Shaping a nanobody against a DUF6907 protein

The target is a DUF6907 domain-containing protein from Actinacidiphila glaucinigra, possibly just one domain of it: MTGRRIVRLETVDAGEITFECPLWCTVPHTPGVNTYSDEIVHYDAGVYVGPEATRESSMAVARAWQPFGDPEQTTPYLSVDITLTVYVGTAEKLEQAAATLEAFAAEMRALAPKLTELQEEER

The starting binder is a nanobody of 123 residues: QVQLQESGGGLVQAGSSLRLACAATGSVFRLLSAGWYRQAPGKQRGMVAIIRNDGRIRYADSVKGRFTISRDNAKNTVYLQMNSLKPEDTATYYCHALGVDADDPDRGWYDYWGQGTQVTVSS

The two are predicted to dock like this:
């Protein structure tokens, strides 16, 4: 409990809400911005995983939690964003893209223990 | 450094349409939300439209059905299509984004604001 941010926000739909951020949350929760209760969300900054990220190819993973939102998000979860854009001029480009997708799939499967750990930490 | 630049404002007659664009320069790692706020003289800055990274969209009641927010991730650009403009829509329109700079991810999430673009709707 020590070191967690306590935030008070005025909301349009629920009046003033007070909440405690998880230690990993870096969202500023700025007053006057995203002021509906179901817009309150916690995120860490996230990390790239898998092959070296580029503008056209990346997989990013972050811890997330929306305690006042939809039921499936009121337990901490992992947010995964994948980008892959391929300009295919050779068969080698197709093979490179396929290898990248295989690497992303392996990273996705490796996330299962991290999800379990995240959900146990927030209990 | 991530910077936001608005464009597309101007002076139009009531009933006209305008399309605002907010382009992010720099390398955005993650974007949690982006949106449009407006401020008329003597008024507080108010939300117009927000789009979140999970695709959820919210509009102020005064613009619902007339304005549409959309996002082009490939261009790091958020748009506001404003149809059936009214004199009451006259304001400075500000772009806001909550995001993480790819060149400085250790700082975490930041609120970015554009400098504003003027929309004036005459009778």
């Amino acid at each position: 409990m020590t070191g967690r941010r306590i935030v008070r926000l005025e909301t349009v739909d629920a009046g003033e809400i007070t909440f405690e951020c998880p230690l990993w949350c870096t969202v500023p929760h700025t007053p006057g911005v995203n002021t509906y209760s179901d817009e309150i969300v916690h995120y860490d900054a996230g990390v790239y995983v898998g092959p070296e990220a580029t503008r056209e190819s990346s997989m990013a993973v972050a811890r997330a939690w929306q305690p006042f939102g939809d039921p499936e998000q009121t337990t901490p979860y992992l947010s995964v964003d994948i980008t892959l854009t391929v300009y295919v001029g050779t068969a080698e480009k197709l093979e490179q893209a396929a290898a990248t997708l295989e690497a992303f799939a392996a990273e996705m499967r490796a996330l299962a223990p991290k999800l379990t750990e995240l959900q146990e930490e927030e209990r | 450094q991530v910077q936001l630049q608005e464009s597309g404002g101007g002076l139009v007659q009531a009933g006209s349409s305008l399309r605002l664009a907010c382009a992010a320069t720099g390398s955005v790692f993650r974007l949690l939300s982006a949106g449009w706020y407006r401020q008329a003289p003597g008024k507080q800055r108010g939300m117009v439209a927000i789009i979140r990274n999970d695709g959820r969209i919210r509009y102020a009641d005064s613009v619902k059905g007339r304005f549409t927010i959309s996002r082009d991730n490939a261009k790091n650009t958020v748009y506001l299509q404003m149809n059936s403009l009214k004199p009451e829509d006259t304001a400075t329109y500000y772009c806001h984004a909550l995001g993480v700079d790819a060149d400085d991810p250790d700082r975490g999430w930041y609120d970015y604001w554009g400098q504003g673009t003027q929309v004036t709707v005459s009778s």

The site combines loops, strands and short helical stretches, and we number each chain sequentially, without an antibody scheme. The binder's CDR1 rests on target V41 and Y43, CDR2 reaches acidic target residues including D38 and E39, and CDR3 lies along the target loop from T26 to T30. Nothing here is measured: every structure and outcome is a computational prediction. Each round mutates the best design so far, which we call the template.

We begin in CDR1 with V28I and L32Y. Binder V28 has no steady contact, while L32 packs against target V41 and Y43. The pair is favored by the calculation and becomes the template. I28 makes no steady contact either, but Y32 keeps the packing and adds a hydrogen bond to the target's E39 backbone. That makes tyrosine the likelier contributor, though the two mutations are not separated.

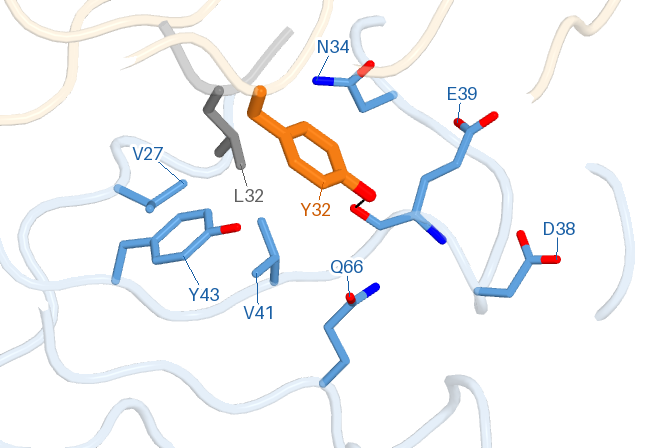
L32Y near target E39, V41 and Y43, with the old side chain gray, the new one orange and target residues blue. Each close-up shows one of several predicted models, with close polar atoms joined by dashes; the description keeps to bonds found in a majority of the models.

Next comes L98W in CDR3, replacing a leucine that rests on target P28. The calculation strongly disfavors it. The tryptophan only grazes target V33 and N34, the pose shifts, and binder F29 loses its packing on target G46, V47 and A60. The ring is probably too bulky for this spot.

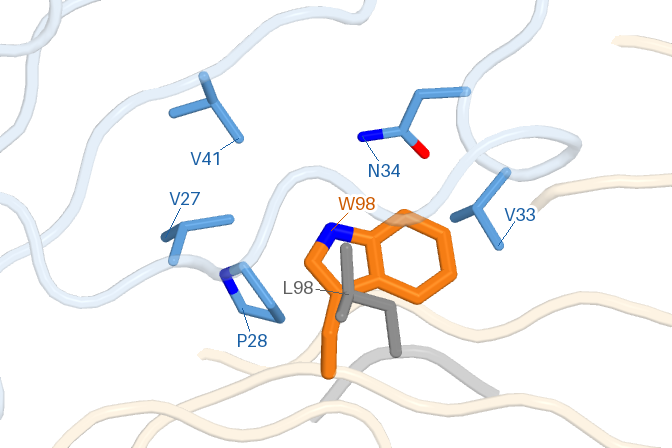
L98W with target P28, V33 and N34.

In round three, I50T changes a CDR2 residue that just brushes target N34 and E39. This is favored, and we carry it forward. Threonine makes only light contact with E39, while binder Y32 gains packing on target N34. A smaller, polar side chain may be a better neighbor for the glutamate.

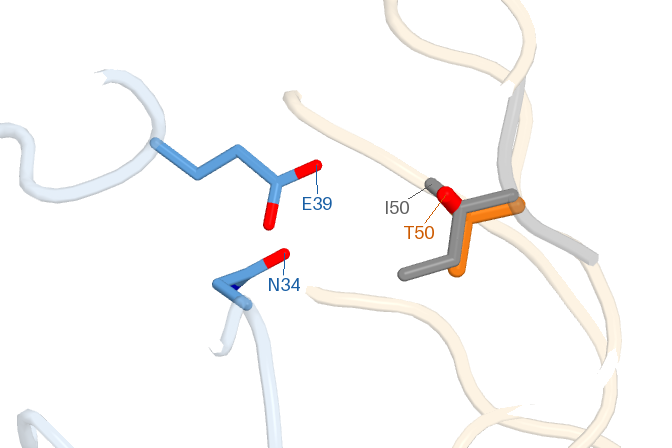
I50T beside target N34 and E39.

Now consider W109V in CDR3. The tryptophan packs on target T26, V27 and Y43, and hydrogen-bonds to the backbone of D44. The calculation favors the valine, which joins the template. It packs on all four residues and keeps a hydrogen bond from its own backbone to T26. The pose shifts, with binder I28 reaching target T54 and binder R30 bonding to target Y48 and the A45 backbone. A compact side chain seems to let the binder settle differently.

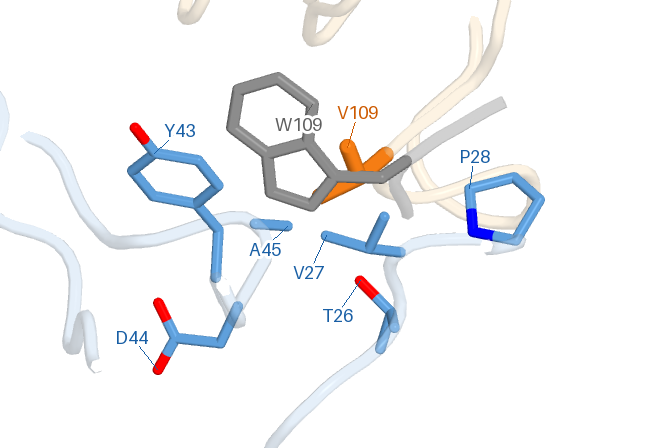
W109V among target T26, V27, Y43 and D44.

Next door, G108D replaces a glycine that hardly meets target T26 and A45. The calculation is essentially indifferent, so the template stays. The aspartate packs on T26, while binder R56 trades its salt bridge with target D38 for a hydrogen bond to Q73. Gains and losses may simply cancel.

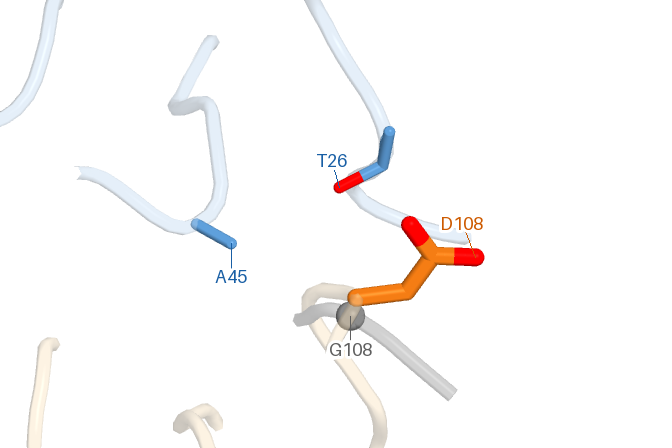
G108D near target T26 and A45.

Round six pairs D54L with L98I. Binder D54 has no steady contact, and L98 now packs on target V27 and Y43. The combination is disfavored. L54 barely reaches target Q73, I98 loses the packing, and the hydrogen bonds from binder R52 and N53 to target Q66 and S79 disappear. Isoleucine's earlier branch may fit poorly, although D54L could share the blame.

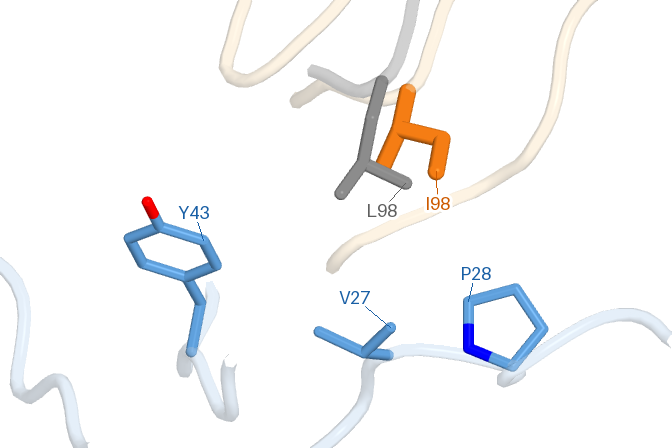
L98I with target V27 and Y43.

Back in CDR1, F29M changes a phenylalanine that has no steady contact in this template. The calculation disfavors the change. Methionine does pack on target G46, V47 and Y48, but binder R30 leaves A45 and Y48 for other partners, and binder I28 loses target T54. The new packing apparently does not repay the rearrangement of its neighbors.

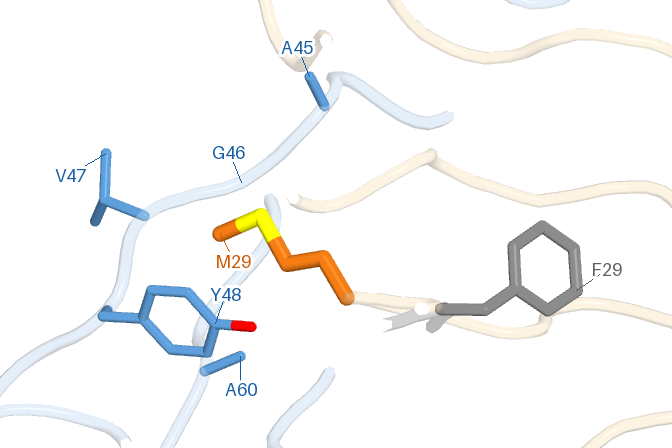
F29M beside target G46, V47 and Y48.

Then we have R52Y with D111S. Binder R52 hydrogen-bonds to target Q66 and the D38 backbone, and D111 to target T30. Together they are heavily disfavored. Y52 packs on and bonds to target E39 instead, while S111 only skims P28 and T30. Losing the original bonds, along with a positive charge near acidic residues, is a plausible cause, but we cannot divide the cost.

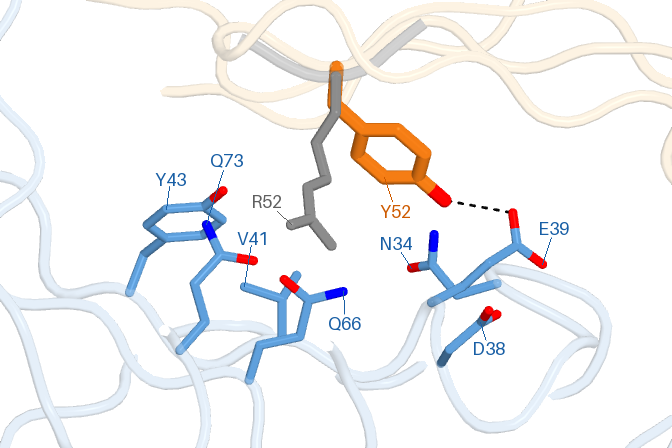
R52Y near target D38, E39 and Q66.

Round nine combines Y32G and R56K. The tyrosine now packs on target Y43 and A62 and bonds to the D44 backbone, while the arginine forms a salt bridge with target D38. This pair is disfavored by a wide margin. Lysine keeps the salt bridge, but glycine scarcely contacts Y43, and binder D54 ends up near the like charge of target D70. The missing ring is the likelier culprit.

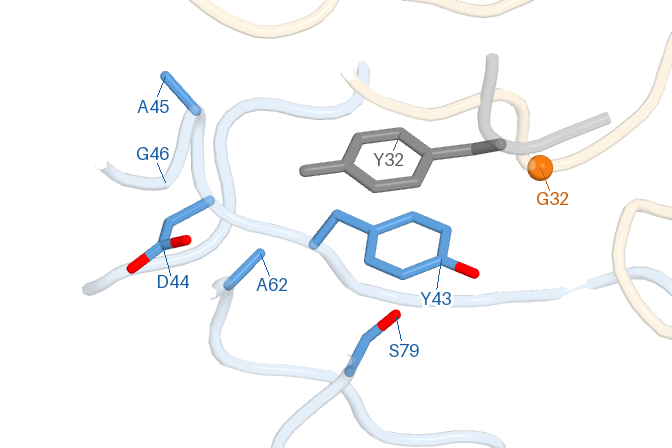
Y32G with target Y43, D44 and A62.

With V109S, we change the valine lying against target T26, V27, Y43 and D44. The calculation disfavors serine. It adds a hydrogen bond to T26 but loses the packing on Y43 and D44, and binder R56 lets go of target D38. Taken with the tryptophan, this suggests that the position suits something compact yet nonpolar.

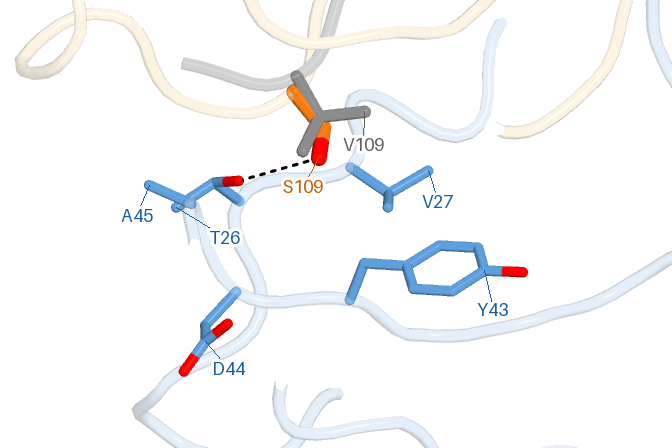
V109S among target T26, V27, Y43 and D44.

R30G removes a binder side chain that packs on target Y48 and A60 and hydrogen-bonds to Y48 and the A45 backbone. It is disfavored. Glycine holds no steady contact, and although binder F29 moves onto Y48, that seems a poor substitute for arginine's reach and hydrogen bonds.

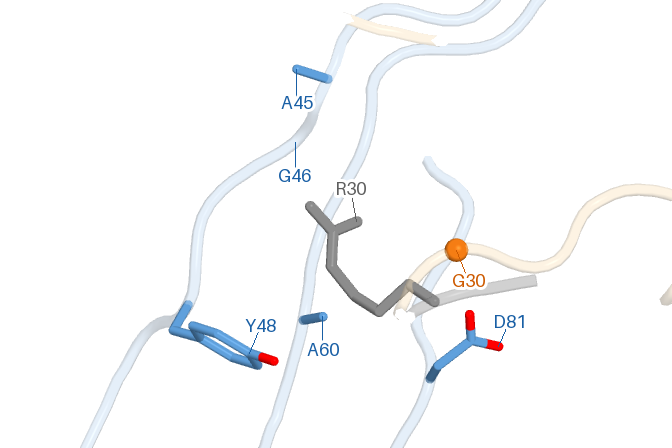
R30G near target A45, Y48 and A60.

In round twelve, Y32L accompanies G108F. The tyrosine contacts target Y43, D44 and A62, and the glycine lies lightly against target T26 and A45. The calculation strongly disfavors the result. F108 packs on T26, while L32 keeps only Y43. Leucine cannot supply tyrosine's hydroxyl, which may matter, though the added bulk at 108 could also hurt.

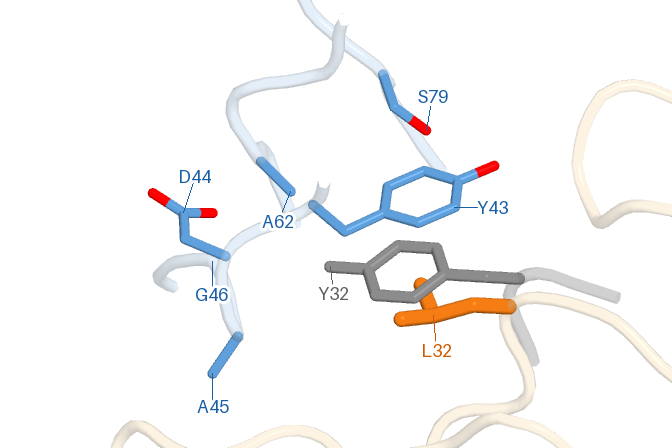
Y32L with target Y43, D44 and A62.

Next are F29E and A34M, at two CDR1 positions with no steady target contact. This pair is favored by the calculation and becomes the template. E29 packs on and hydrogen-bonds to target Y48, while binder R30 leaves Y48 and forms a salt bridge with target D81. Each charged residue thus has a suitable partner, which may explain the gain. M34 makes no steady contact, but an indirect contribution remains possible.

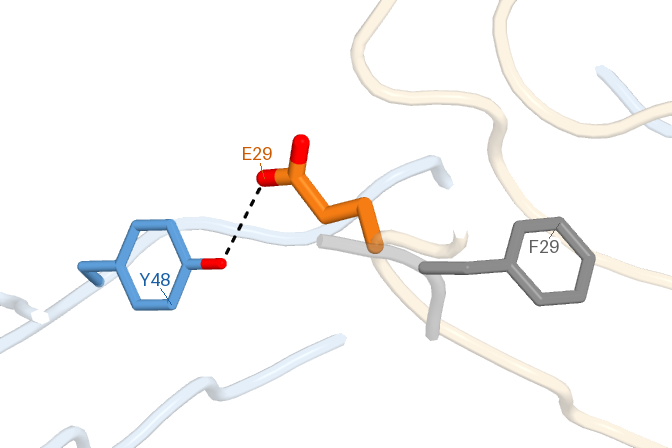
F29E beside target Y48.

Round fourteen brings R30Y and L98M. The arginine holds target D81 and the A45 backbone, and the leucine packs on target V27 and Y43. The calculation disfavors them. Methionine preserves that packing, whereas Y30 merely rests on target A60. The lost salt bridge and hydrogen bond are the more likely cause.

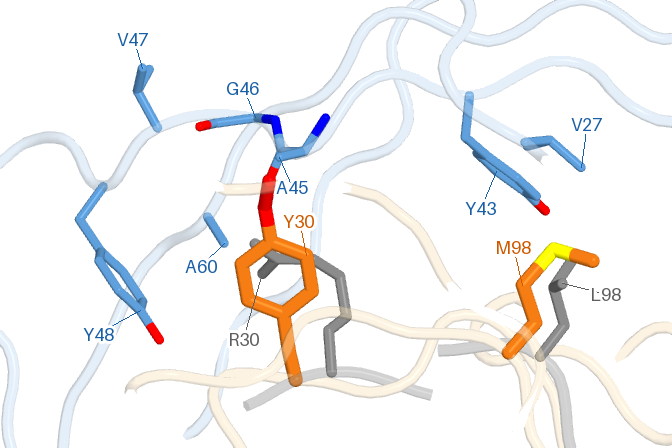
R30Y and L98M with target V27, Y43, A45 and A60.

In CDR2, R58S replaces an arginine that packs on target Y36, D38 and E39 and forms a salt bridge with D38. This single mutation is sharply disfavored. The variant has no reliable predicted pose, so we cannot describe new contacts. We can infer that a long, positive side chain helps anchor the binder on this acidic patch.

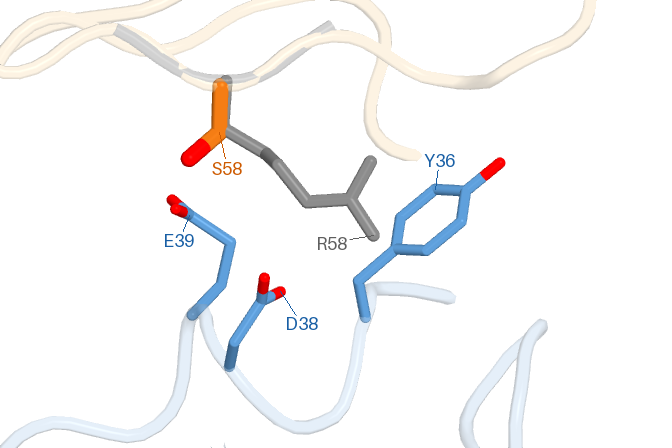
R58S, laid onto the template's pose, near target Y36, D38 and E39.

Now take E29Q with Y32S. The glutamate bonds to target Y48, and the tyrosine contacts target Y43, D44 and A62. The calculation disfavors these by a large margin. Glutamine keeps the Y48 contacts, but serine retains only Y43, and binder R30 loses its salt bridge with target D81. Suspicion falls on position 32, without ruling out the lost charge at 29.

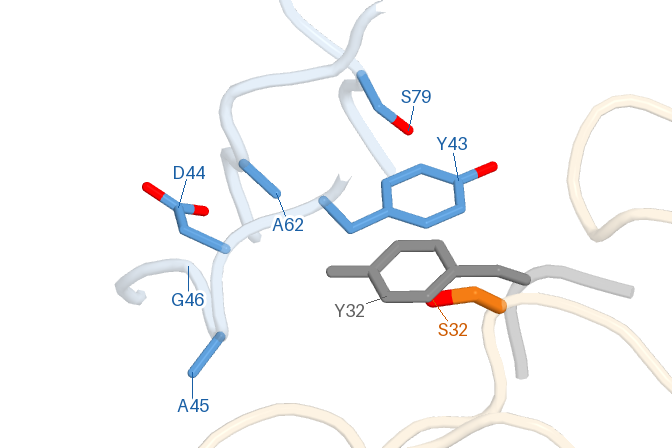
Y32S with target Y43, D44 and A62.

Round seventeen couples Y32P with Y110T, changing that same tyrosine and another that packs on target P28. The pair is disfavored. T110 still meets P28, but P32 keeps only Y43, and binder R30 and N53 lose target D81 and S79. Proline probably lacks the reach to span the tyrosine's partners, though neither mutation is tested alone.

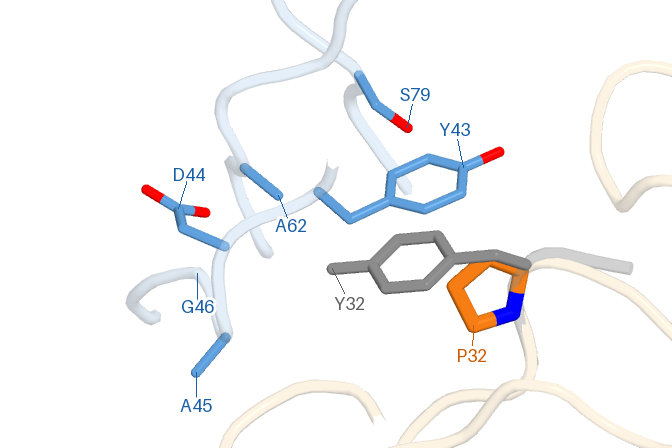
Y32P with target Y43, D44 and A62.

R56G and D111N change an arginine now bonded to target Q73 and an aspartate that only brushes target P28 and T30. They are strongly disfavored by the calculation. N111 gains a hydrogen bond to T30, but G56 has no steady contact, the pose shifts, and binder R30 loses target D81. Removing the arginine may destabilize the arrangement, though both mutations remain suspects.

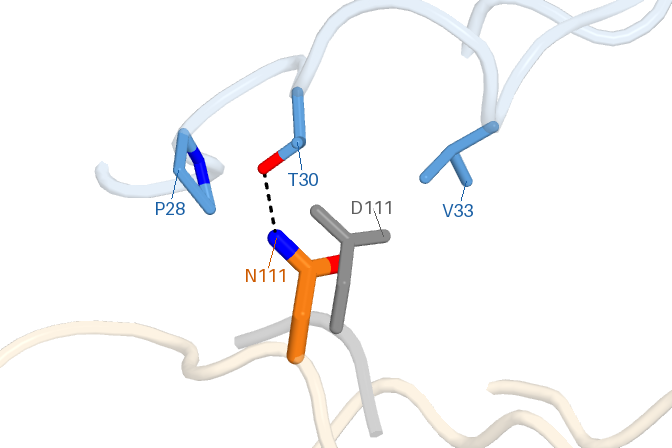
D111N near target P28 and T30.

The best design is therefore the template from round thirteen, carrying V28I, F29E, L32Y, A34M, I50T and W109V. The calculation favors it greatly over the start, and its interface is predicted with confidence: QVQLQESGGGLVQAGSSLRLACAATGSIERLYSMGWYRQAPGKQRGMVATIRNDGRIRYADSVKGRFTISRDNAKNTVYLQMNSLKPEDTATYYCHALGVDADDPDRGVYDYWGQGTQVTVSS

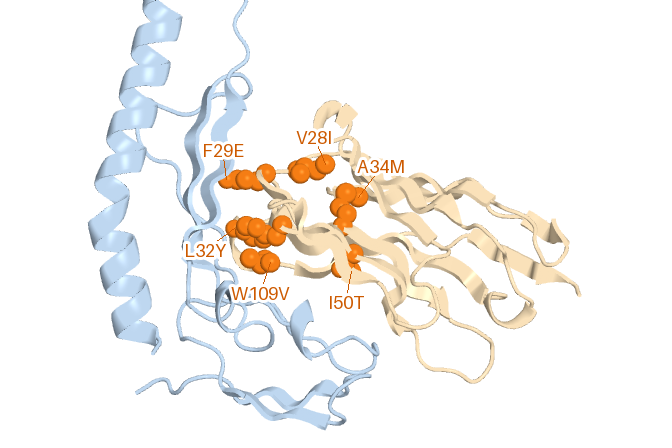
The final complex, with the target pale blue, the binder pale orange and the mutated side chains as orange spheres.

So what does this target want? In CDR2, the predictions favor arginine at 58 against target D38 and E39, and a small polar threonine at 50 beside E39. They also support keeping R52 and R56 for target Q66 and Q73, although those were changed only in pairs. In CDR1, they favor arginine at 30 for target A45 and D81 and, again from paired mutations, glutamate at 29 for target Y48 and tyrosine at 32 across target Y43, D44 and A62.

In CDR3, the predictions favor moderate nonpolar side chains, leucine at 98 and valine at 109, against target V27 and Y43. The binder's framework completes the interface, with Y37 and W113 on target V33 and M47 along target N34 to Y36. The predictions advise against tryptophan at 98 or 109, serine at 109, methionine at 29, smaller residues at 32, and stripping away the arginines. A new contact is often not worth the ones it displaces.